# Mutations in a minibinder against an Actinokineospora ACT domain-containing protein

The target is an ACT domain-containing protein from Actinokineospora, or possibly one domain of it.

Target sequence: MTDPGPLRVLVTVDDDGMGRLPDLVADLRAVGLSVDAVLEHVGVVTGSIDPAGVAGVRAVLGVEGIELERSDWGF

Starting binder sequence: MSEDDLEEELRFIRRLVIRFERNIHRLISTKDEEEIRQFVRLAEAILKRLERLAEEEMSPANRPFLKDLRRRVRRLKERAREALREAENQ

Computed backbone of the complex, before any changes:
Amino acid sequence: MTDPGPLRVLVTVDDDGMGRLPDLVADLRAVGLSVDAVLEHVGVVTGSIDPAGVAGVRAVLGVEGIELERSDWGF
Amino acid sequence: MSEDDLEEELRFIRRLVIRFERNIHRLISTKDEEEIRQFVRLAEAILKRLERLAEEEMSPANRPFLKDLRRRVRRLKERAREALREAENQ
Repeated sequence: MTDPGPLRVLVTVDDDGMGRLPDLVADLRAVGLSVDAVLEHVGVVTGSIDPAGVAGVRAVLGVEGIELERSDWGF
Repeated sequence: MSEDDLEEELRFIRRLVIRFERNIHRLISTKDEEEIRQFVRLAEAILKRLERLAEEEMSPANRPFLKDLRRRVRRLKERAREALREAENQ
């Protein structure tokens, strides 16, 4: 069994989440997201997370969605 | 990759592009050079992905769609790079 490693993800934030972004970012870190970039004014947080943590990200208040970046995005 | 996977990825990229176009004025006005720089890096990553997708076989309808997304992301990147150059000349 190979170790798949953390998944690179892009998290989109809804209007409510943008209004509480520092707390939202802290919540994302608490569910295991290793934050790479916070693009506050376009409502995007990028980073990496173990696959088991993806459902936790969706549960954070203000998260619109989470997308897995393919390995060839170069992000 | 399947045609369905390619179409799903193009639709995801389109949602990002619409979000970026809606918010680019706010981003440029922030004077937060680090955020603008991170946006340029994200735009570059999306352009690299679109170039790789352009190498895939796809239906004729998807080629203009991909080409439009590439043009829009390139435009967004250029606006962000201009804002960075102006901030660096301060």

All structures and binding changes here come from computational prediction, not laboratory measurement.

## F12G/R52A

In the binder, Phe12 on helix 1 rests against target Glu67 and Trp73, and Arg52 on helix 2 against target Asp72. The mutant is predicted to bind better and becomes the working design, the base for each mutant until another replaces it. Gly12 only grazes Glu67 and Ala52 has no lasting contact, but binder Leu16 now reaches Glu67 and Trp73. Removing the ring may make room for it, though either mutation could be responsible for the gain.

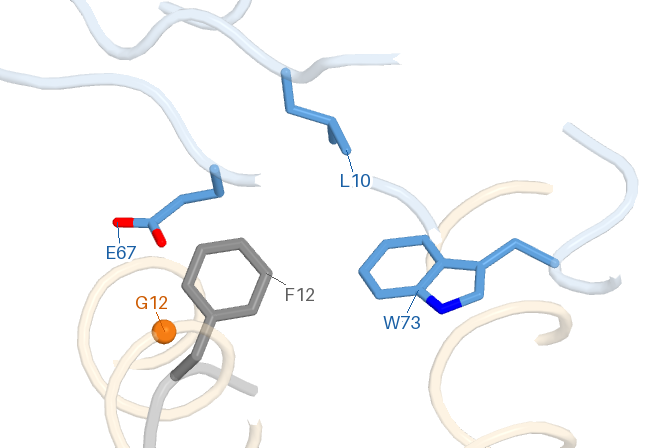
F12G beside target Leu10, Glu67 and Trp73, with the old side chain gray, the new one orange and target residues blue. Throughout, dashed lines are the polar contacts of just the one model drawn; the text counts only contacts that most of the models share.

## R15E/R19Y

On helix 1, Arg15 forms a salt bridge with target Glu67. Binder Arg19 forms another with target Glu64, touches Thr12 and hydrogen-bonds to the Val13 backbone. Predicted binding is far worse. Tyr19 fits along target Val42 to Val44 and makes backbone hydrogen bonds, but both salt bridges disappear. Their loss, with Glu15 placing one acid near another, probably outweighs the added packing.

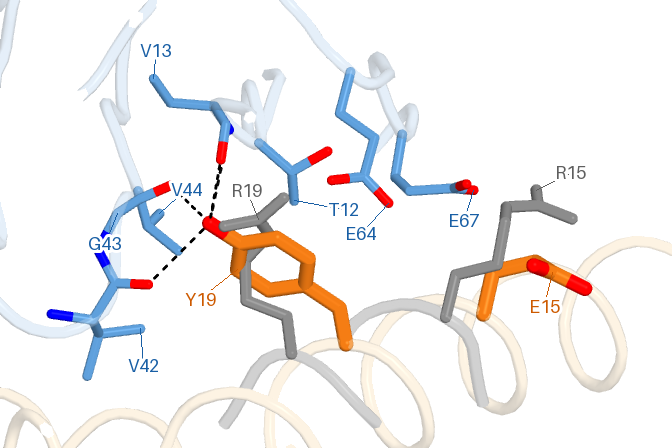
R15E/R19Y with target Thr12, Val42, Glu64 and Glu67.

## N23D/F39E

Binder Asn23 and Phe39, one from each helix, both contact target Val42. By the model, this mutant is much less likely to bind. It yields no reliable placement, so new contacts cannot be read. Burying two carboxylates around a nonpolar valine is a plausible cause.

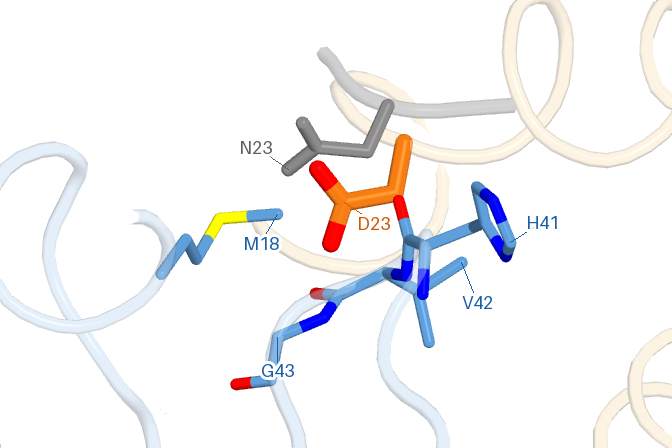
N23D overlaid on the working design's pose, near target Met18, His41 and Val42.

## R15Q/L27N

Binder Arg15 pairs with target Glu67, while Leu27, late in helix 1, lies against target Val42. The mutations are predicted to impair binding severely. The binder sits differently, with Gln15 disengaged and Asn27 hydrogen-bonded to Glu67. Losing a charge pair and a hydrophobic contact together may leave too little to hold the earlier orientation.

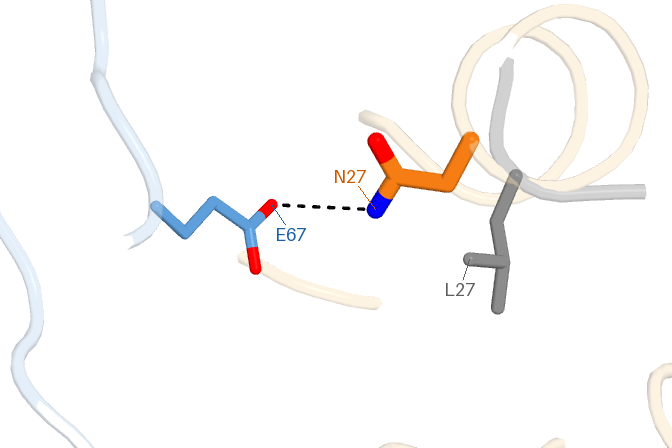
L27N and target Glu67, with the old binder overlaid on the new pose.

## E9K/T30I

At opposite ends of helix 1, Glu9 touches target Arg70 and Thr30 touches target His41. The mutant is predicted to bind worse. Lys9 finds a salt bridge with target Asp72, Ile30 stays on His41, and binder Phe39 trades target Val42 for Leu39. Positive charge near Arg70 or extra bulk beside His41 could be the cost.

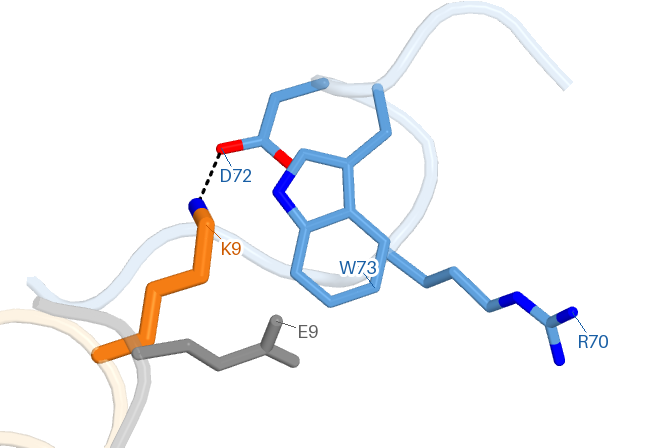
E9K among target Arg70, Asp72 and Trp73.

## E35R

Glu35 on helix 2 nestles against target Leu39, Glu40 and His41, hydrogen-bonding to the backbone of the last two and to the His41 side chain. This single mutation makes binding much less likely, by the model. Arg35 gains a salt bridge with Glu40 but loses those hydrogen bonds. A carboxylate can accept bonds from backbone NH groups as arginine's side chain cannot, and that seems to matter more than the neighboring like charge.

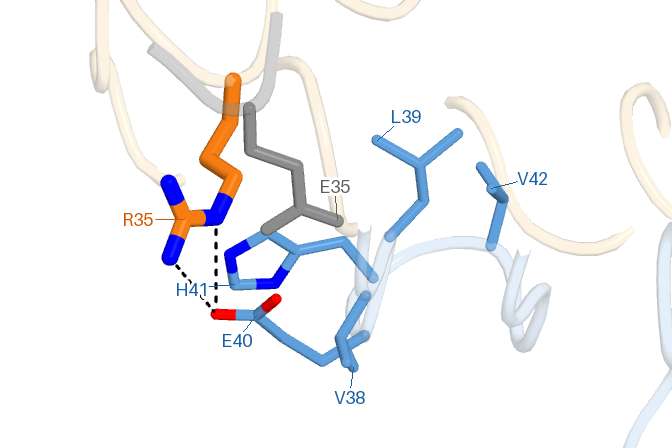
E35R against target Val38 through Val42.

## L42M/R49E

On helix 2, Leu42 contacts target Leu10 and Phe75, and Arg49 leans on target Trp73. Predicted binding is about unchanged, and the mutations are not kept. Met42 retains only Phe75, Glu49 hydrogen-bonds to target Ser71, and binder Phe20 and Asn23 gain contacts with target Val42. Gains and losses may simply balance.

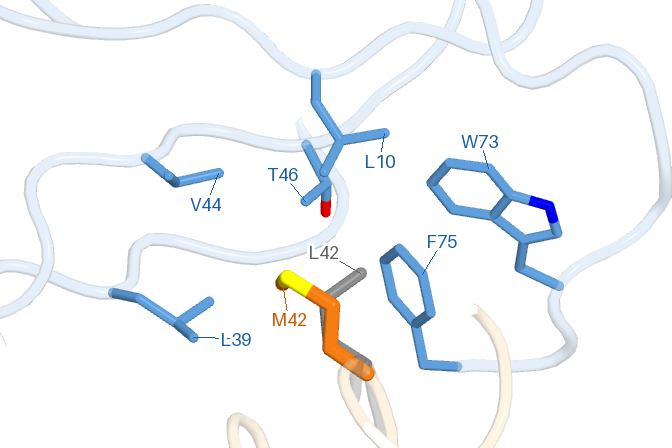
L42M near target Leu10, Leu39, Trp73 and Phe75.

## E35S/I46E

Binder Glu35 grips the target loop at Glu40 and His41, and Ile46, farther along helix 2, touches target Trp73. The mutant is predicted to bind much worse. The binder shifts, leaving Ser35 just brushing His41 and Glu46 just brushing target Leu10. Serine is probably too short to hold the loop, and glutamate may be a poor match for the nonpolar patch.

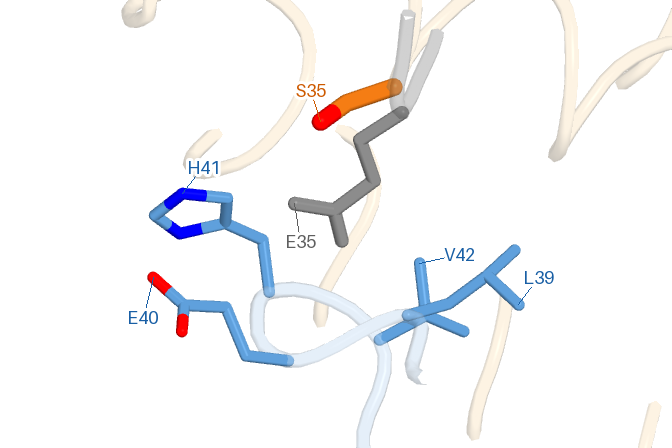
E35S facing target Leu39 through Val42.

## R19Y/E35Y

Binder Arg19 engages target Thr12, Val13 and Glu64, while binder Glu35 bonds to the target's His41 loop. By the model, binding becomes far less likely. No dependable arrangement of the complex emerges, perhaps because bulky rings replace a polar anchor on each helix at once.

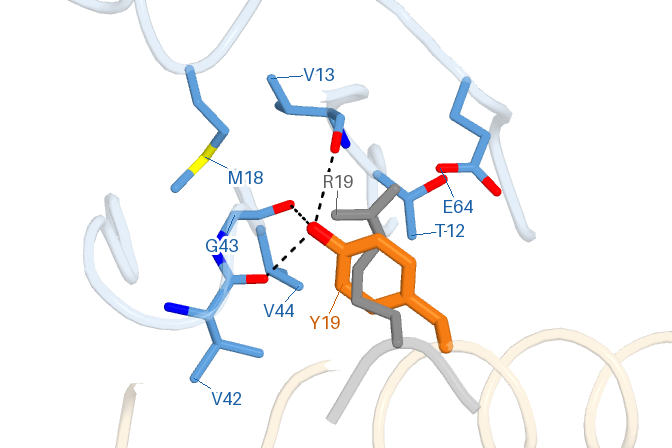
R19Y with target Thr12, Val13, Val42 and Glu64.

## R15L/R41K

Binder Arg15 pairs with target Glu67, and Arg41 on helix 2 lies on target Phe75. The change is predicted to impair binding. Neither new residue keeps a stable contact. Leucine cannot replace the salt bridge, and lysine lacks the flat guanidinium group that suits an aromatic ring, so both may contribute.

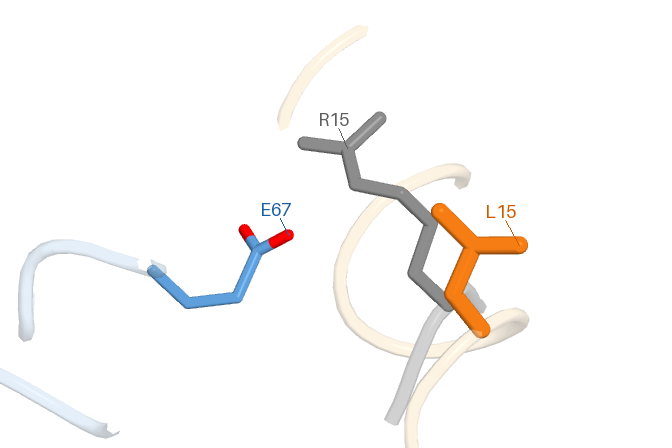
R15L opposite target Glu67.

## L27I

Binder Leu27 sits against target Val42. With its isomer in that place, the binder is predicted to bind worse. Ile27 still touches Val42, and binder Phe20, Asn23 and Thr30 even gain interactions with the same loop, so the contacts do not explain the result. Branching closer to the backbone may suit this helical position less well.

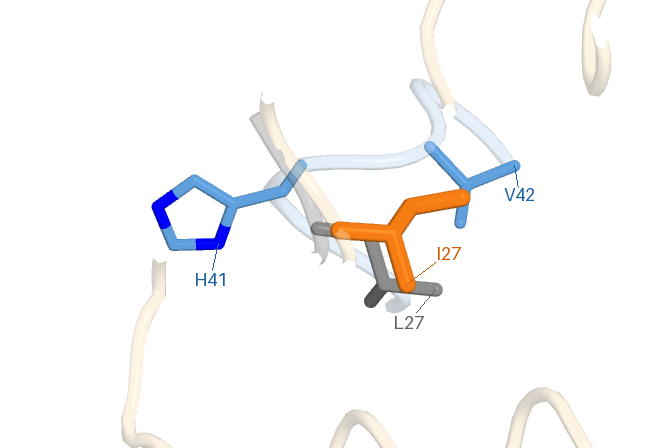
L27I beside target His41 and Val42.

## N23G/T30A

On helix 1, Asn23 contacts target Val42 and Thr30 contacts target His41. The mutations are predicted to improve binding, and both join the working design. Gly23 only skims the loop and Ala30 stays on His41. Meanwhile binder Phe20 reaches Val42, binder Arg19 reaches target Gly43, and binder Arg26 hydrogen-bonds to the His41 backbone. Smaller residues may let the loop settle closer to the helix, although their separate effects are unknown.

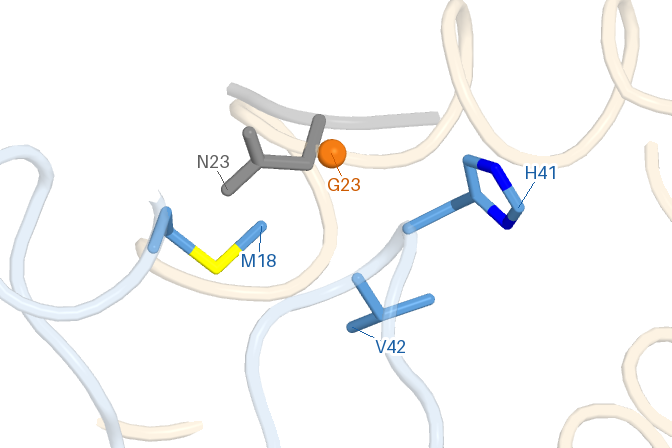
N23G near target Met18, His41 and Val42.

## R19H/E35R

Binder Arg19 now contacts target Thr12, Val13, Gly43 and Glu64, and binder Glu35 bonds to the target backbone from Glu40 to Val42. The mutant is about as likely to bind as the working design, by the model, and is not adopted. His19 hydrogen-bonds to the backbone of Val42 and Gly43, while Arg35 pairs with Glu40 and bonds to the target's Val38 backbone. Since E35R alone is very costly in the earlier design, His19 or the trimmed helix may be compensating.

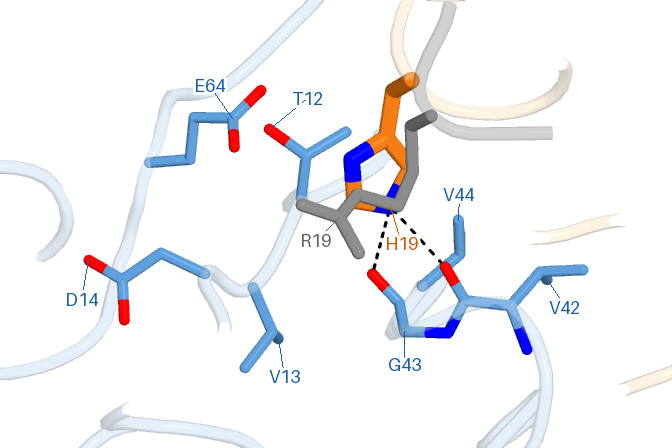
R19H among target Thr12, Val42, Gly43 and Glu64.

## E35L/F39M

Binder Glu35 holds the target's His41 loop, and both it and binder Phe39 touch target Leu39. Predicted binding is much worse. Leu35 makes only glancing contact with target Ala37 to Leu39, and Met39 has no consistent partner. Leucine's side chain cannot hydrogen-bond to the loop, a likely cause, though losing the aromatic ring may add to it.

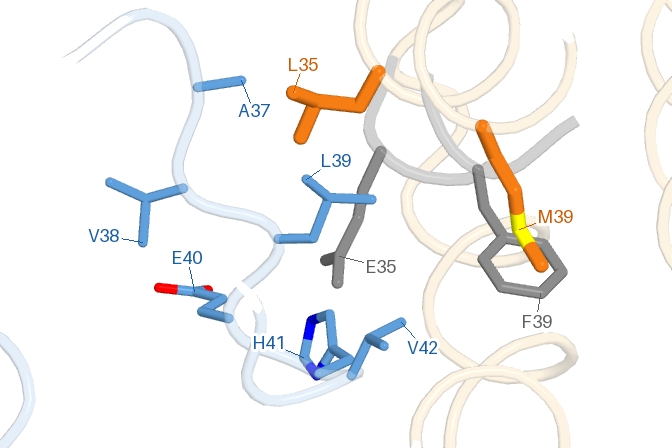
E35L/F39M alongside target Ala37 through Val42.

## R19H

Binder Arg19 touches target Thr12 and Gly43, bonds to the Val13 backbone and forms a salt bridge with Glu64. The mutant is predicted to bind better and becomes the working design. His19 keeps Thr12 and hydrogen-bonds to Glu64 and to the backbone of Val42 and Gly43. A compact polar ring apparently fits here better than a long charged chain. The result also suggests that this gain offsets a penalty from Arg35 in R19H/E35R.

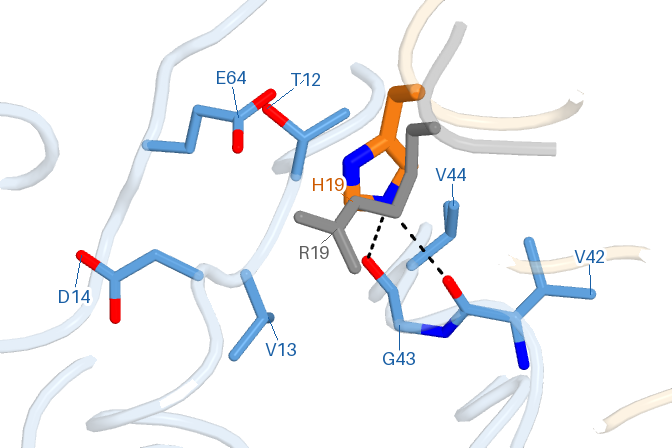
R19H with target Thr12, Val13, Val42, Gly43 and Glu64.

## M1E/L27I

The binder's terminal Met1 has no stable target contact, and its Leu27 rests on target Val42. By the model, this mutant is less likely to bind. Glu1 stays free and Ile27 keeps Val42, but binder His19 loses its bond to target Glu64. Isoleucine is the likelier cause, given its earlier effect alone.

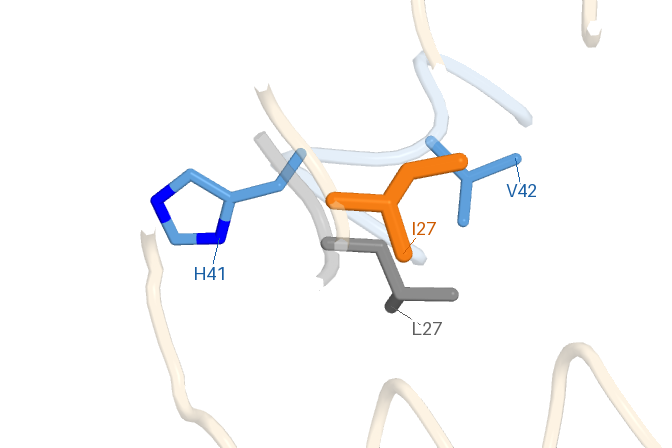
L27I next to target His41 and Val42.

## R15P/R26A

On helix 1, Arg15 pairs with target Glu67, and Arg26 lies against target His41 and bonds to its backbone. The mutations are predicted to impair binding. Ala26 still touches His41, but the hydrogen bond and the salt bridge are gone. Either loss could matter, and proline may also distort the helix.

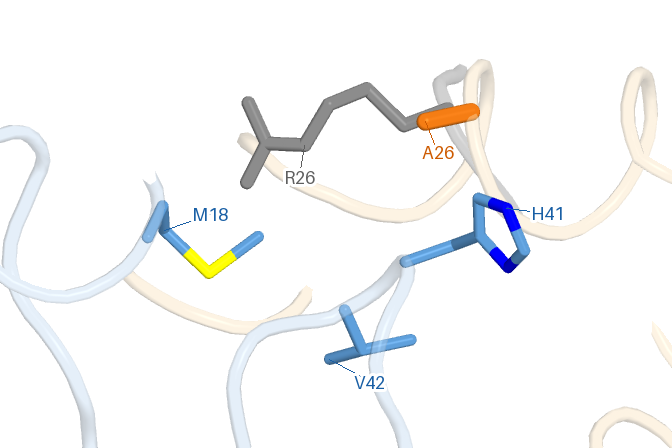
R26A near target Met18, His41 and Val42.

## M1K/R15L

Binder Met1 has no regular partner, whereas binder Arg15 has its salt bridge with target Glu67. The mutant is predicted to bind worse. Lys1 remains unengaged and Leu15 scarcely reaches Glu67. With no other contacts changing, the missing salt bridge is the simplest explanation.

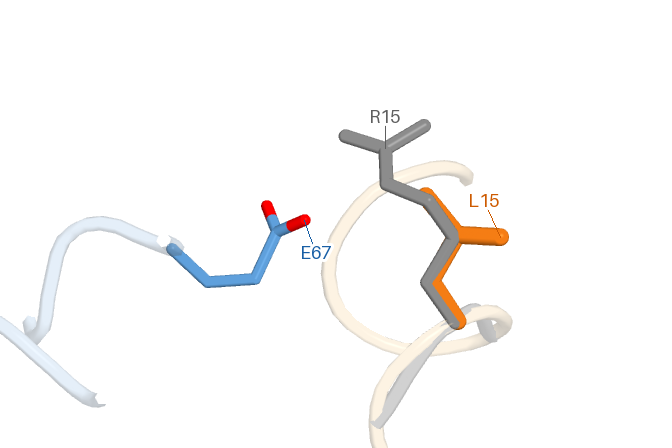
R15L beside target Glu67.

## R26A/L27A

Binder Arg26 bonds to the target's His41 backbone, and its neighbor Leu27 covers target Val42. Binding is less likely, by the model. Both alanines touch His41, but the hydrogen bond and the leucine's Val42 contact vanish, as does a salt bridge from binder Arg22 to target Glu64. Trimming here seems to remove useful interactions rather than obstacles.

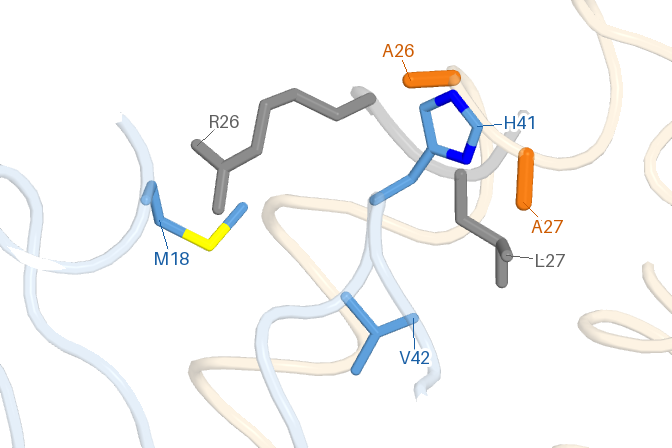
R26A/L27A with target Met18, His41 and Val42.

## F12G/R19H/N23G/T30A/R52A

The best design overall combines these mutations and is predicted to bind far better than the starting binder, with a confidently modelled interface.

Final binder sequence: MSEDDLEEELRGIRRLVIHFERGIHRLISAKDEEEIRQFVRLAEAILKRLEALAEEEMSPANRPFLKDLRRRVRRLKERAREALREAENQ

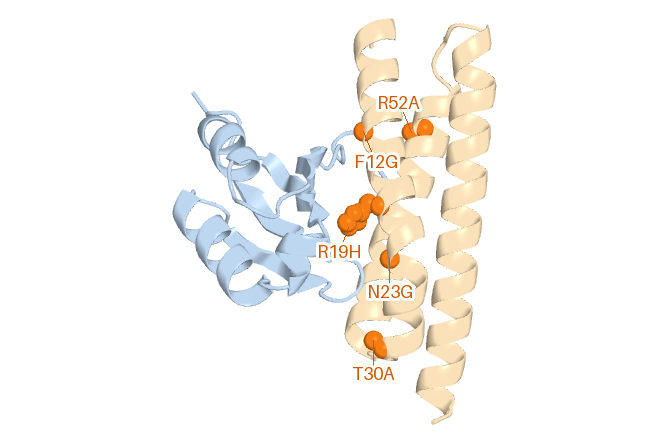
The final complex, with the target pale blue, the binder pale orange and side chains that differ from the start as orange spheres.

## What the predictions favor

The predictions favor a binder that holds the target loop from Glu40 to Gly43 through backbone hydrogen bonds. Glutamate at binder position 35 and histidine at 19 have the clearest support, each from a single mutation, and binder Arg26 adds a bond to the same loop. Around these, binder Phe20, Leu27 and Phe39 provide a hydrophobic surface for target Val42, while binder Phe39 and Leu42 cover target Leu39 and Leu10, respectively.

Complementary charges flank this center: binder Arg15 with target Glu67, binder Arg22 with target Glu64, and binder Glu9 with target Arg70. Every mutant lacking Arg15 is predicted to bind worse, although each carries a second mutation. Small residues are favored at binder positions 12 and 52, and at 23 and 30, on evidence from pairs only.

The predictions argue against giving up binder Glu35, even for a salt bridge with target Glu40, and against isoleucine at binder position 27. Less certainly, because the mutations come in pairs, they disfavor tyrosine at 19, shortened side chains at 26 and 27, and acids at 23, 39 or 46, where the binder faces nonpolar parts of the target.